# A minibinder against jasmonate O-methyltransferase

The starting design is a 94-residue minibinder whose first strand pairs with a strand of its target, jasmonate O-methyltransferase. Nothing here is measured: all structures and effects on binding are model predictions.

Target: MTMLVLENTVETLFSKDFHLLQALNAADLGCAVGPTTFTVISIIKRMMEKKCRELNCQTLELQVYLNDLPRNDFNTLFKGLSSKVVGNKCEKVSCYVMGVPGSFHGRLFPRNSLHLVHSCYSVHWLTQAPKGLTSKEGLALNKGKIYISKTSPPAITEAYLSQFHEDFTMFLNARSQEVVPNGCMVLILRGRLSSNPSDMESCFTWELLAIAIAELVSQ

Starting binder: GPPIEEILLVVQQKPIDEETGIQTFTFKIIIPGAEVEITVWATASEVGFYIGDDGNLYFIYKENPDAPEKTYKITAYYDEEDDKPKLEVEELPK

Predicted complex (target, then binder):
Amino acid sequence: MTMLVLENTVETLFSKDFHLLQALNAADLGCAVGPTTFTVISIIKRMMEKKCRELNCQTLELQVYLNDLPRNDFNTLFKGLSSKVVGNKCEKVSCYVMGVPGSFHGRLFPRNSLHLVHSCYSVHWLTQAPKGLTSKEGLALNKGKIYISKTSPPAITEAYLSQFHEDFTMFLNARSQEVVPNGCMVLILRGRLSSNPSDMESCFTWELLAIAIAELVSQ
Amino acid sequence: GPPIEEILLVVQQKPIDEETGIQTFTFKIIIPGAEVEITVWATASEVGFYIGDDGNLYFIYKENPDAPEKTYKITAYYDEEDDKPKLEVEELPK
């Protein structure tokens, strides 16, 4: 599913002003050490090559930025890049890959420089522990848990949502400046769904989406 | 409970309309077997999303500035019989 969505999104970029596109600039935010990021690069490259051959265009350029925190093992990431990914064998698309260390909760790229942003399982990581969770109640209730659920006490749930709201607002504010008009973002979120439609356990994911949309509207 | 499933959010940023000053954003919410596309205007205070008392996502949008407003109810759940997440989208009567 995720790769088909990426393909459809890339095709959307091609359906508008492709003849004006000399280079496609893409970023993978929270890339870790692969292999997902390599698959993403390969898909974009193959789609660009196919389109270029269909239109009999000149060679196009694909610039890919691989972002993670500075402590990421970028050497392992770069060793995983093969000549198959960074192609130079008589192909229609020249692919260049750069590492970009830093937090995506702030600016990472020049204004109006990215056509495509991809991020998998990364945007819901918090920048810091939620405020107010240092109480005995907060520590005792969330120890050993990886996620928030409807069974969490309301104070803990509110603290996590507030911190995510702050973090996601910073993310969207930075990306909106860096993405070109008609540029796209593909954000893959980890969700927890309930087996009962009236169960509030799945509401955490919906609240995140509602917050994200409201924040973009209120800019 | 069942394994964590994926929800995809695809966002497209449109250029600002120089005549109106309106900028639009297109959001596509995608799960296995279902998707919904929402267009949001940056200055539209009446277009929004909320969680209802029943725990479902409700959203209100227009296809364009002159179109009638529509209200949609989105239910996301895990179907244990099919062993996969599902998204049900229902347009509510006016």

Binder Glu5, Ile7, Leu9, Val11 and Gln13 form backbone hydrogen bonds along the target from Gly191 to Asn182. Binder Leu8 lies against the target's N-terminus, while several other hydrophobic side chains gather around target Trp206. Each round modifies the parent, meaning the best design so far.

## Round 1: Ile7Lys + Tyr78Leu

Binder Ile7 pairs with target Leu189 and touches Thr205, while binder Tyr78 makes a backbone hydrogen bond with target Ser194. The modeled complex suggests that these substitutions greatly loosen binding, so the parent stays. The variant cannot be placed reliably. A charge near hydrophobic surface may be responsible, but neither change is tested alone.

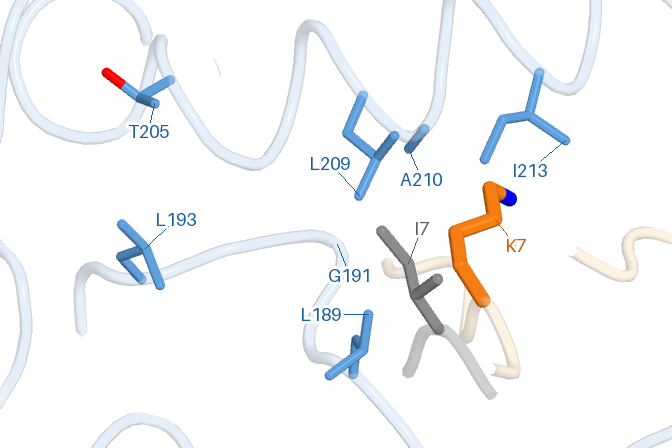
Ile7Lys near target Leu189 and Thr205, with the old side chain gray, the new one orange and target residues blue. Only one of the repeated predictions is pictured each time, with dashes for its possible hydrogen bonds; the text follows the consensus of the predictions, so the two can differ.

## Round 2: Glu6Thr + Gly55Trp

Binder Glu6 hydrogen-bonds to target Tyr121 and touches Ile188; binder Gly55, in strand 5, grazes target Cys203 and Trp206. With both substitutions, the predicted complex seems about as tightly bound, and neither is kept. Thr6 retains the hydrogen bond, and Trp55 lies against target Arg192, Cys203 and Trp206. Added contact need not mean added predicted affinity.

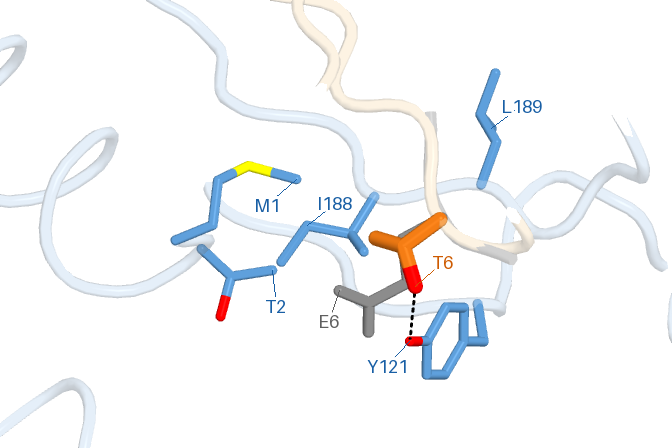
Glu6Thr beside target Thr2, Tyr121 and Ile188.

## Round 3: Leu8Ile + Glu46Lys

Binder Leu8 touches target Met1, Thr2, Val5 and Ile188; binder Glu46, in strand 4, has no stable contact. The variant is predicted to be affinity-enhancing and becomes the parent. The binder shifts, Ile8 leaves target Met1, and Lys46 brushes target His165 and Thr169. Isoleucine's preference for strands may help, as may the charge reversal.

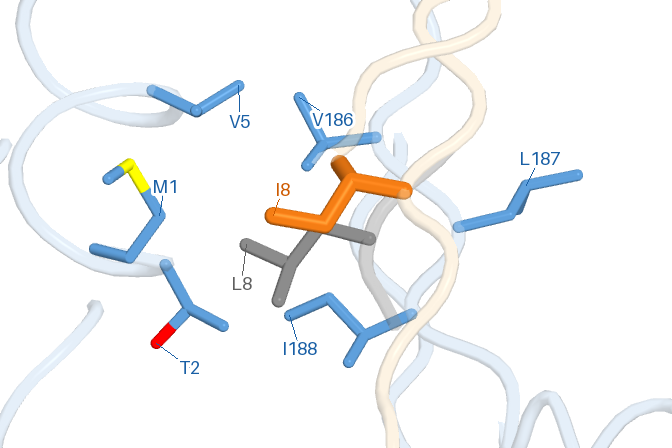
Leu8Ile among target Met1, Thr2, Val5 and Ile188.

## Round 4: Gln13Leu + Ala34Val

The binder's Gln13 side chain hydrogen-bonds to the backbone of target Ser176 and Val179; binder Ala34, in strand 3, has no regular target partner. My read on the prediction: probably a large loss in affinity, so the parent stands. Leu13 keeps the packing and strand pairing without those side-chain bonds, and the binder moves. These contacts do not establish which substitution is costly.

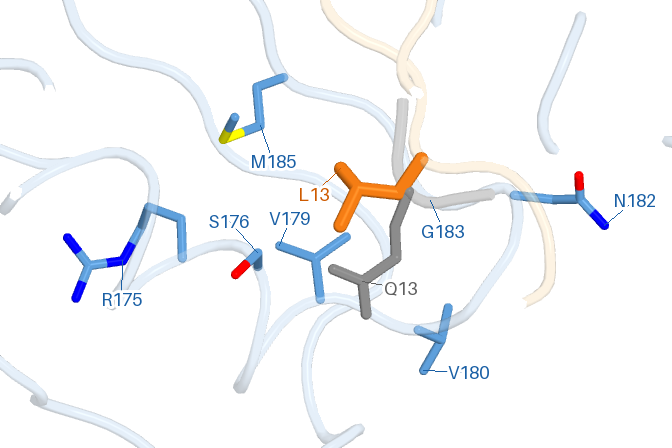
Gln13Leu beside target Ser176, Val179 and Asn182.

## Round 5: Gln12Thr + Ile74Tyr

Binder Gln12 touches target Asn182 and Cys184, hydrogen-bonding to the former's backbone; binder Ile74, in strand 6, now lacks a lasting contact. Carrying both substitutions, the binder is essentially unchanged in predicted binding, and the parent remains. Thr12 preserves the packing but not the hydrogen bond, which may be dispensable. Tyr74 finds no steady partner.

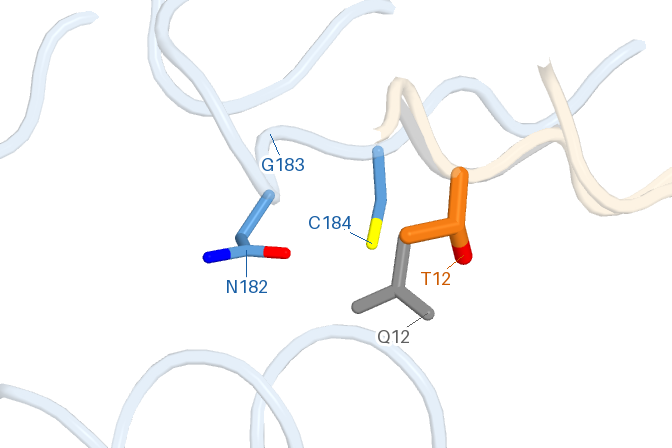
Gln12Thr next to target Asn182, Gly183 and Cys184.

## Round 6: Val11Met + Ala44Asn

Binder Val11 pairs with and rests on target Met185; the binder's loop residue Ala44 skims target Thr169 and Asn173. Of parent and variant, the better predicted binder is the parent, which stays. Met11 keeps valine's contacts, but Asn44 holds none, the pose changes, and binder Phe25 leaves target Ser176. Either substitution could disturb the fit.

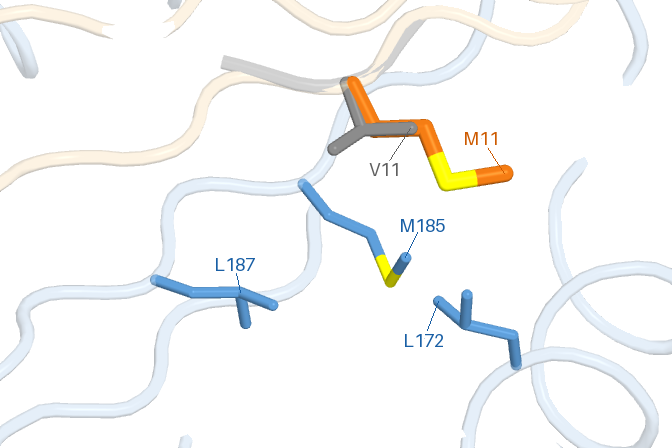
Val11Met near target Leu172, Met185 and Leu187.

## Round 7: Leu9Lys + Ile74Ala

Binder Leu9 pairs with target Leu187 and leans on Leu189, whereas binder Ile74 has no stable contact. The model suggests that these substitutions loosen binding sharply, and they are dropped. No reliable pose emerges. The likeliest cause is burial of lysine's charge in the hydrophobic middle of the interface.

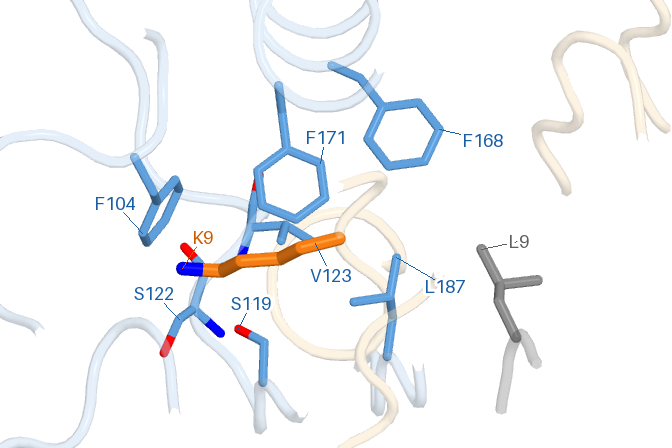
Leu9Lys, with the variant overlaid on the parent's pose, near target Phe168, Phe171 and Leu187.

## Round 8: Gln13Leu + Tyr50Phe

Binder Gln13 still hydrogen-bonds to target Ser176 and Val179, and binder Tyr50, in strand 4, touches target Leu161. With these substitutions, the modeled complex seems far more tightly bound, and the variant becomes the parent. Leu13 retains the packing and backbone pairing, and Phe50 stays on target Leu161. Both sites may suit less polar side chains, which cost less to bury. Leu13 also appears in round 4, so the contrasting outcomes point to its companions: Val34 may hurt, Phe50 may help, or both.

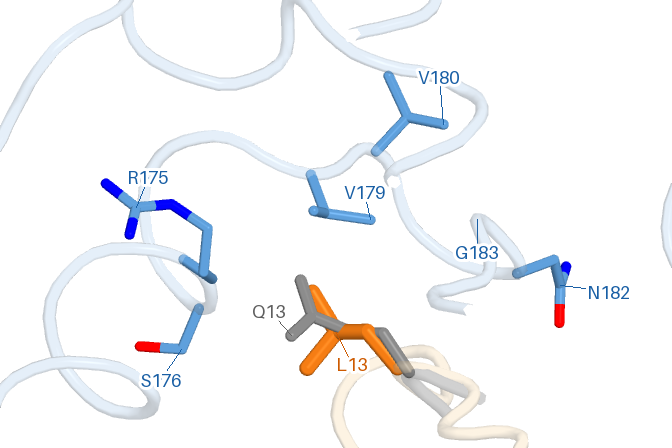
Gln13Leu with target Ser176, Val179 and Gly183.

## Round 9: Val11Leu + Ile30Leu

Binder Val11 sits on target Met185, and binder Ile30, in strand 2, on target Val5. The variant is predicted to be affinity-preserving and is not carried forward. Leu11 additionally reaches target Leu187, while Leu30 only grazes target Met1 and Val5. A small gain and a small loss may cancel.

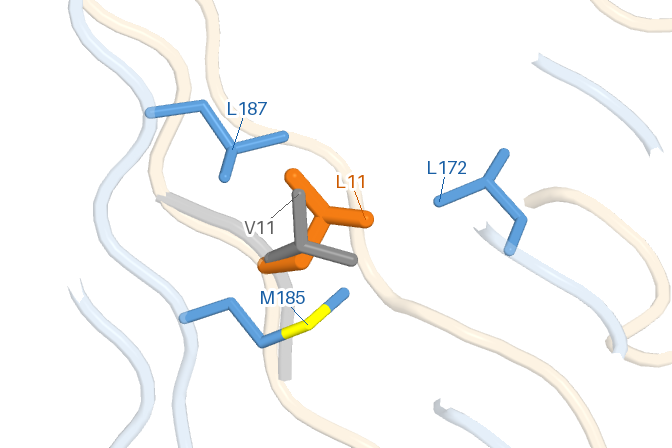
Val11Leu alongside target Leu172, Met185 and Leu187.

## Round 10: Ile8Gln + Ala44Leu

In this parent, binder Ile8 contacts target Met1, Thr2, Val5 and Ile188, and binder Ala44 brushes target Thr169 and Asn173. I read the prediction as a probable large loss in affinity, so neither substitution is kept. Gln8 hydrogen-bonds to target Thr2 and Leu44 reaches target Leu172. However, binder Val47 leaves target Phe168, and binder Phe49 loses its backbone hydrogen bond to target His165. Those losses may outweigh the gains.

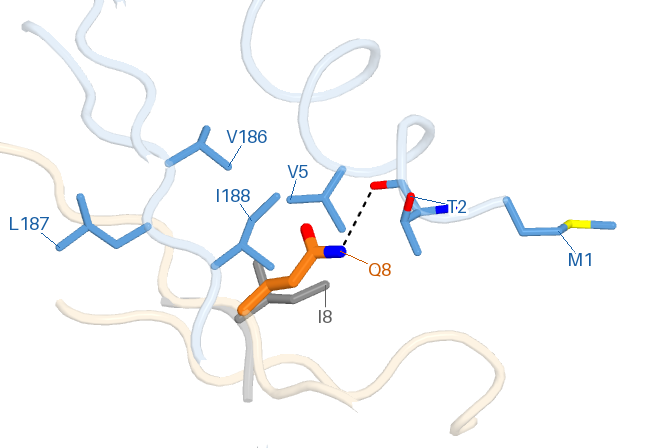
Ile8Gln among target Thr2, Val5 and Ile188.

## Round 11: Leu13Tyr + Phe27Tyr

Binder Leu13 lies against target Ser176 and Val179, and binder Phe27, in strand 2, against target Phe168 and Leu172. Carrying both tyrosines, the binder is severely impaired in predicted binding, and the parent holds. Tyr13 keeps leucine's contacts, but Tyr27 loses target Phe168, and binder Phe49 loses its bond to target His165. A hydroxyl may fit poorly on this hydrophobic helix face, though bulk at position 13 could also matter.

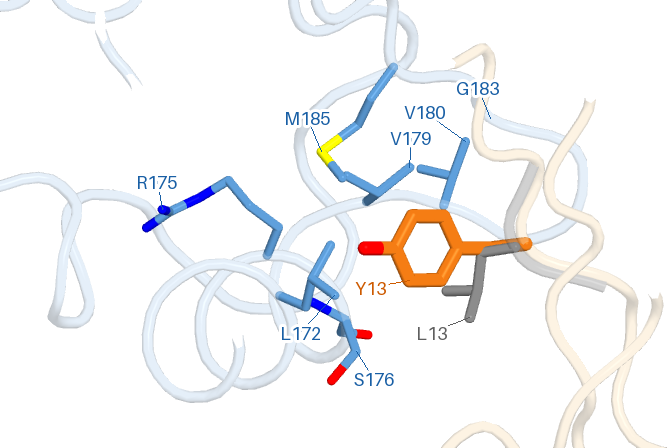
Leu13Tyr near target Leu172, Ser176 and Val179.

## Round 12: Pro15Thr

Binder Pro15, in the loop after strand 1, rests on target Pro181 and Asn182. Between the parent and Pro15Thr, the model favors the parent, which is retained. Thr15 makes no lasting contact, suggesting that proline's ring provides both packing surface and a useful constraint on the loop.

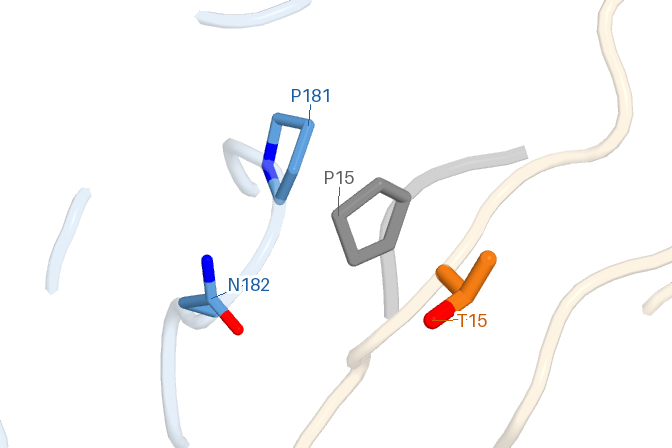
Pro15Thr opposite target Pro181 and Asn182.

## Round 13: Ile8Val + Pro15Gln

Binder Ile8 touches the target's N-terminus and Ile188, and binder Pro15 touches target Pro181 and Asn182. The modeled complex suggests much looser binding with these substitutions, so the parent stays. Val8 keeps the same partners, but Gln15 disengages, binder Leu13 leaves target Val179, and binder Phe49 loses its bond to target His165. As in round 12, removing proline probably contributes.

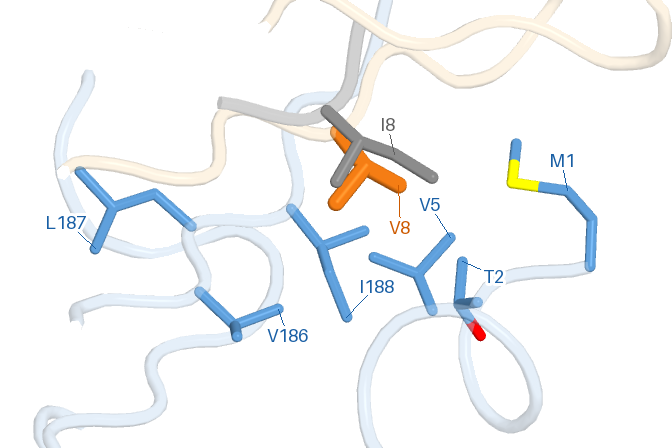
Ile8Val beside target Met1, Thr2, Val5 and Ile188.

## Round 14: Pro32Asp

Binder Pro32 sits in a loop against target Met1. With Pro32Asp, the predicted complex seems more tightly bound, making this the new parent. Asp32 only skims target Met1, while binder Leu9 gains packing against target Leu187. A more flexible loop may let strand 1 settle, but the local contacts do not explain the gain.

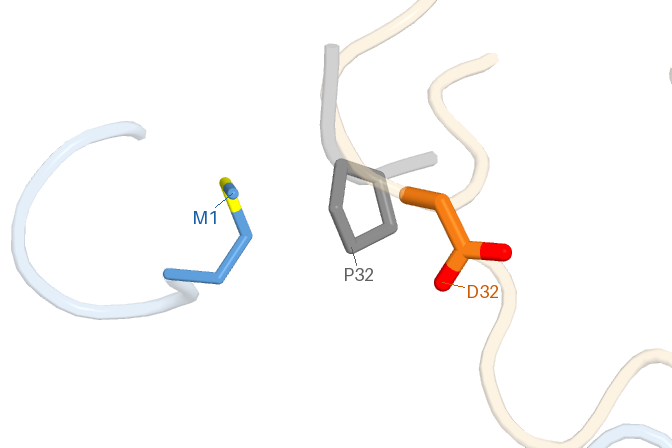
Pro32Asp next to target Met1.

## Round 15: Val47Lys

Binder Val47, in strand 4, nestles against target Phe168 and Leu172, and its backbone hydrogen-bonds to target Thr169. Val47Lys is predicted to be strongly affinity-lowering and is discarded. Lys47 has no stable contact, and the binder shifts: its Phe25 leaves target Leu172 and Ser176, while its Pro2 meets target Arg192 through Ser194. The hydrophobic patch apparently cannot accommodate a long, charged side chain.

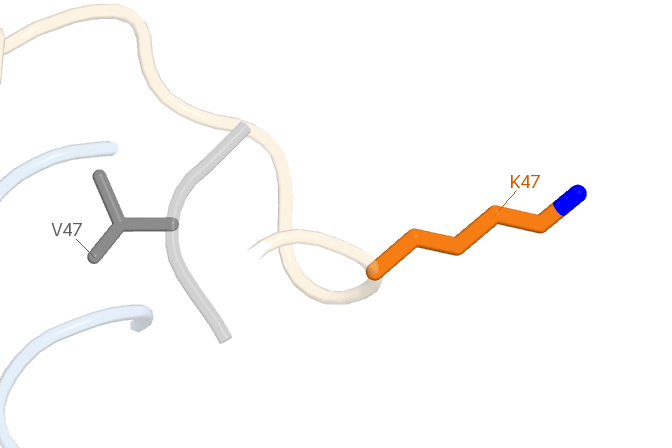
Val47Lys, with the parent binder overlaid on the variant's pose.

## Round 16: Glu5Met + Val47Leu

The binder's loop residue Glu5 pairs with target Gly191, and binder Val47 covers target Phe168 and Leu172. My read on the model: probably a large drop in affinity, leaving the parent in place. Met5 keeps the pairing and adds target Leu193, but the pose moves, Leu47 retains only target Leu172, and binder Phe25 and Phe27 lose contacts. Together with round 15, this suggests that position 47 needs valine's compact shape as well as its hydrophobicity, although Met5 may share the blame.

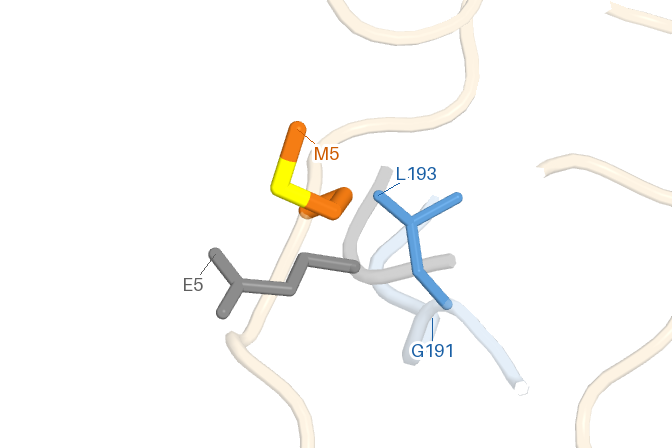
Glu5Met beside target Gly191 and Leu193.

## Round 17: Asp53Ser

Binder Asp53 lies in a loop without a steady target partner. Carrying Asp53Ser, the binder is about unchanged in predicted binding, so the parent is kept. Ser53 only brushes target Lys150 and Pro197, probably too lightly to matter.

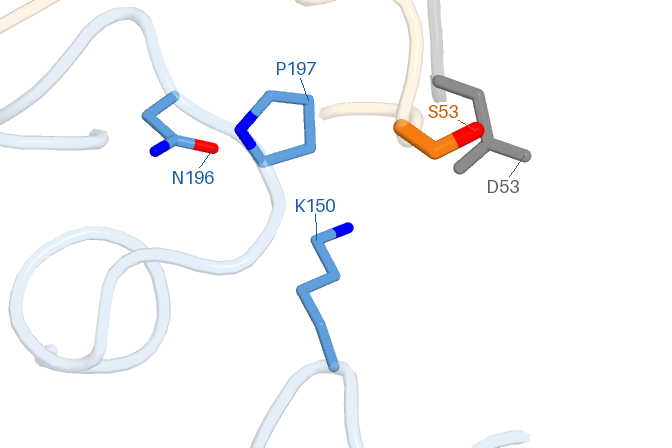
Asp53Ser near target Lys150, Asn196 and Pro197.

## What this target wants from a binder

The best design of the series is the round 14 variant, carrying Leu8Ile + Gln13Leu + Pro32Asp + Glu46Lys + Tyr50Phe. It is predicted to bind far better than the start, with a confidently modeled interface.

Final binder: GPPIEEIILVVQLKPIDEETGIQTFTFKIIIDGAEVEITVWATASKVGFFIGDDGNLYFIYKENPDAPEKTYKITAYYDEEDDKPKLEVEELPK

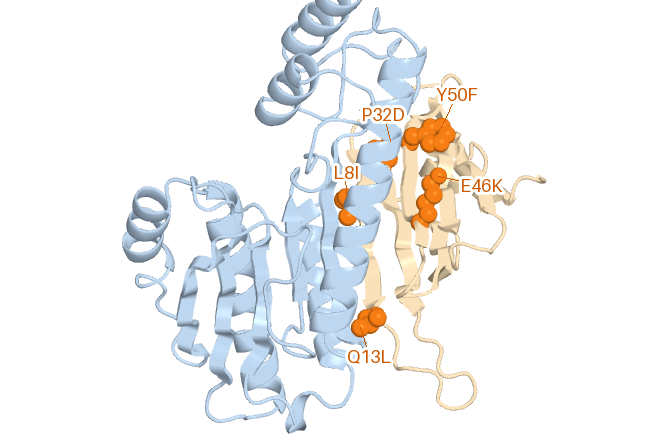
The final complex, with the target pale blue, the binder pale orange and side chains that differ from the start as orange spheres.

The predictions favor a binder that pairs its backbone with the target from Asn182 to Gly191 and backs this with aliphatic side chains: isoleucine at binder position 8, leucine at 9 and 13, and valine or perhaps leucine at 11. Binder positions 6 and 12 appear to tolerate threonine. In the binder's loops, proline is favored at 15, against target Pro181, but aspartate is preferred to proline at 32.

They also favor hydrophobic cover for the target helix from Leu161 to Ser176, supplied by binder Phe25, Phe27, Phe49, Phe50 and a compact Val47. Binder Lys46 rests on target His165, and the backbone of strand 4 hydrogen-bonds to target His165 and Thr169. The starting cluster around target Trp206 is absent from the final interface.

The predictions argue against lysine at binder position 47 and against replacing Pro15. Less certainly, because the substitutions come in pairs, they disfavor charge at 7 or 9, added polarity at 8 or 27, and extra bulk at 47. New peripheral contacts do not appear to compensate for a poorer fit against the helix.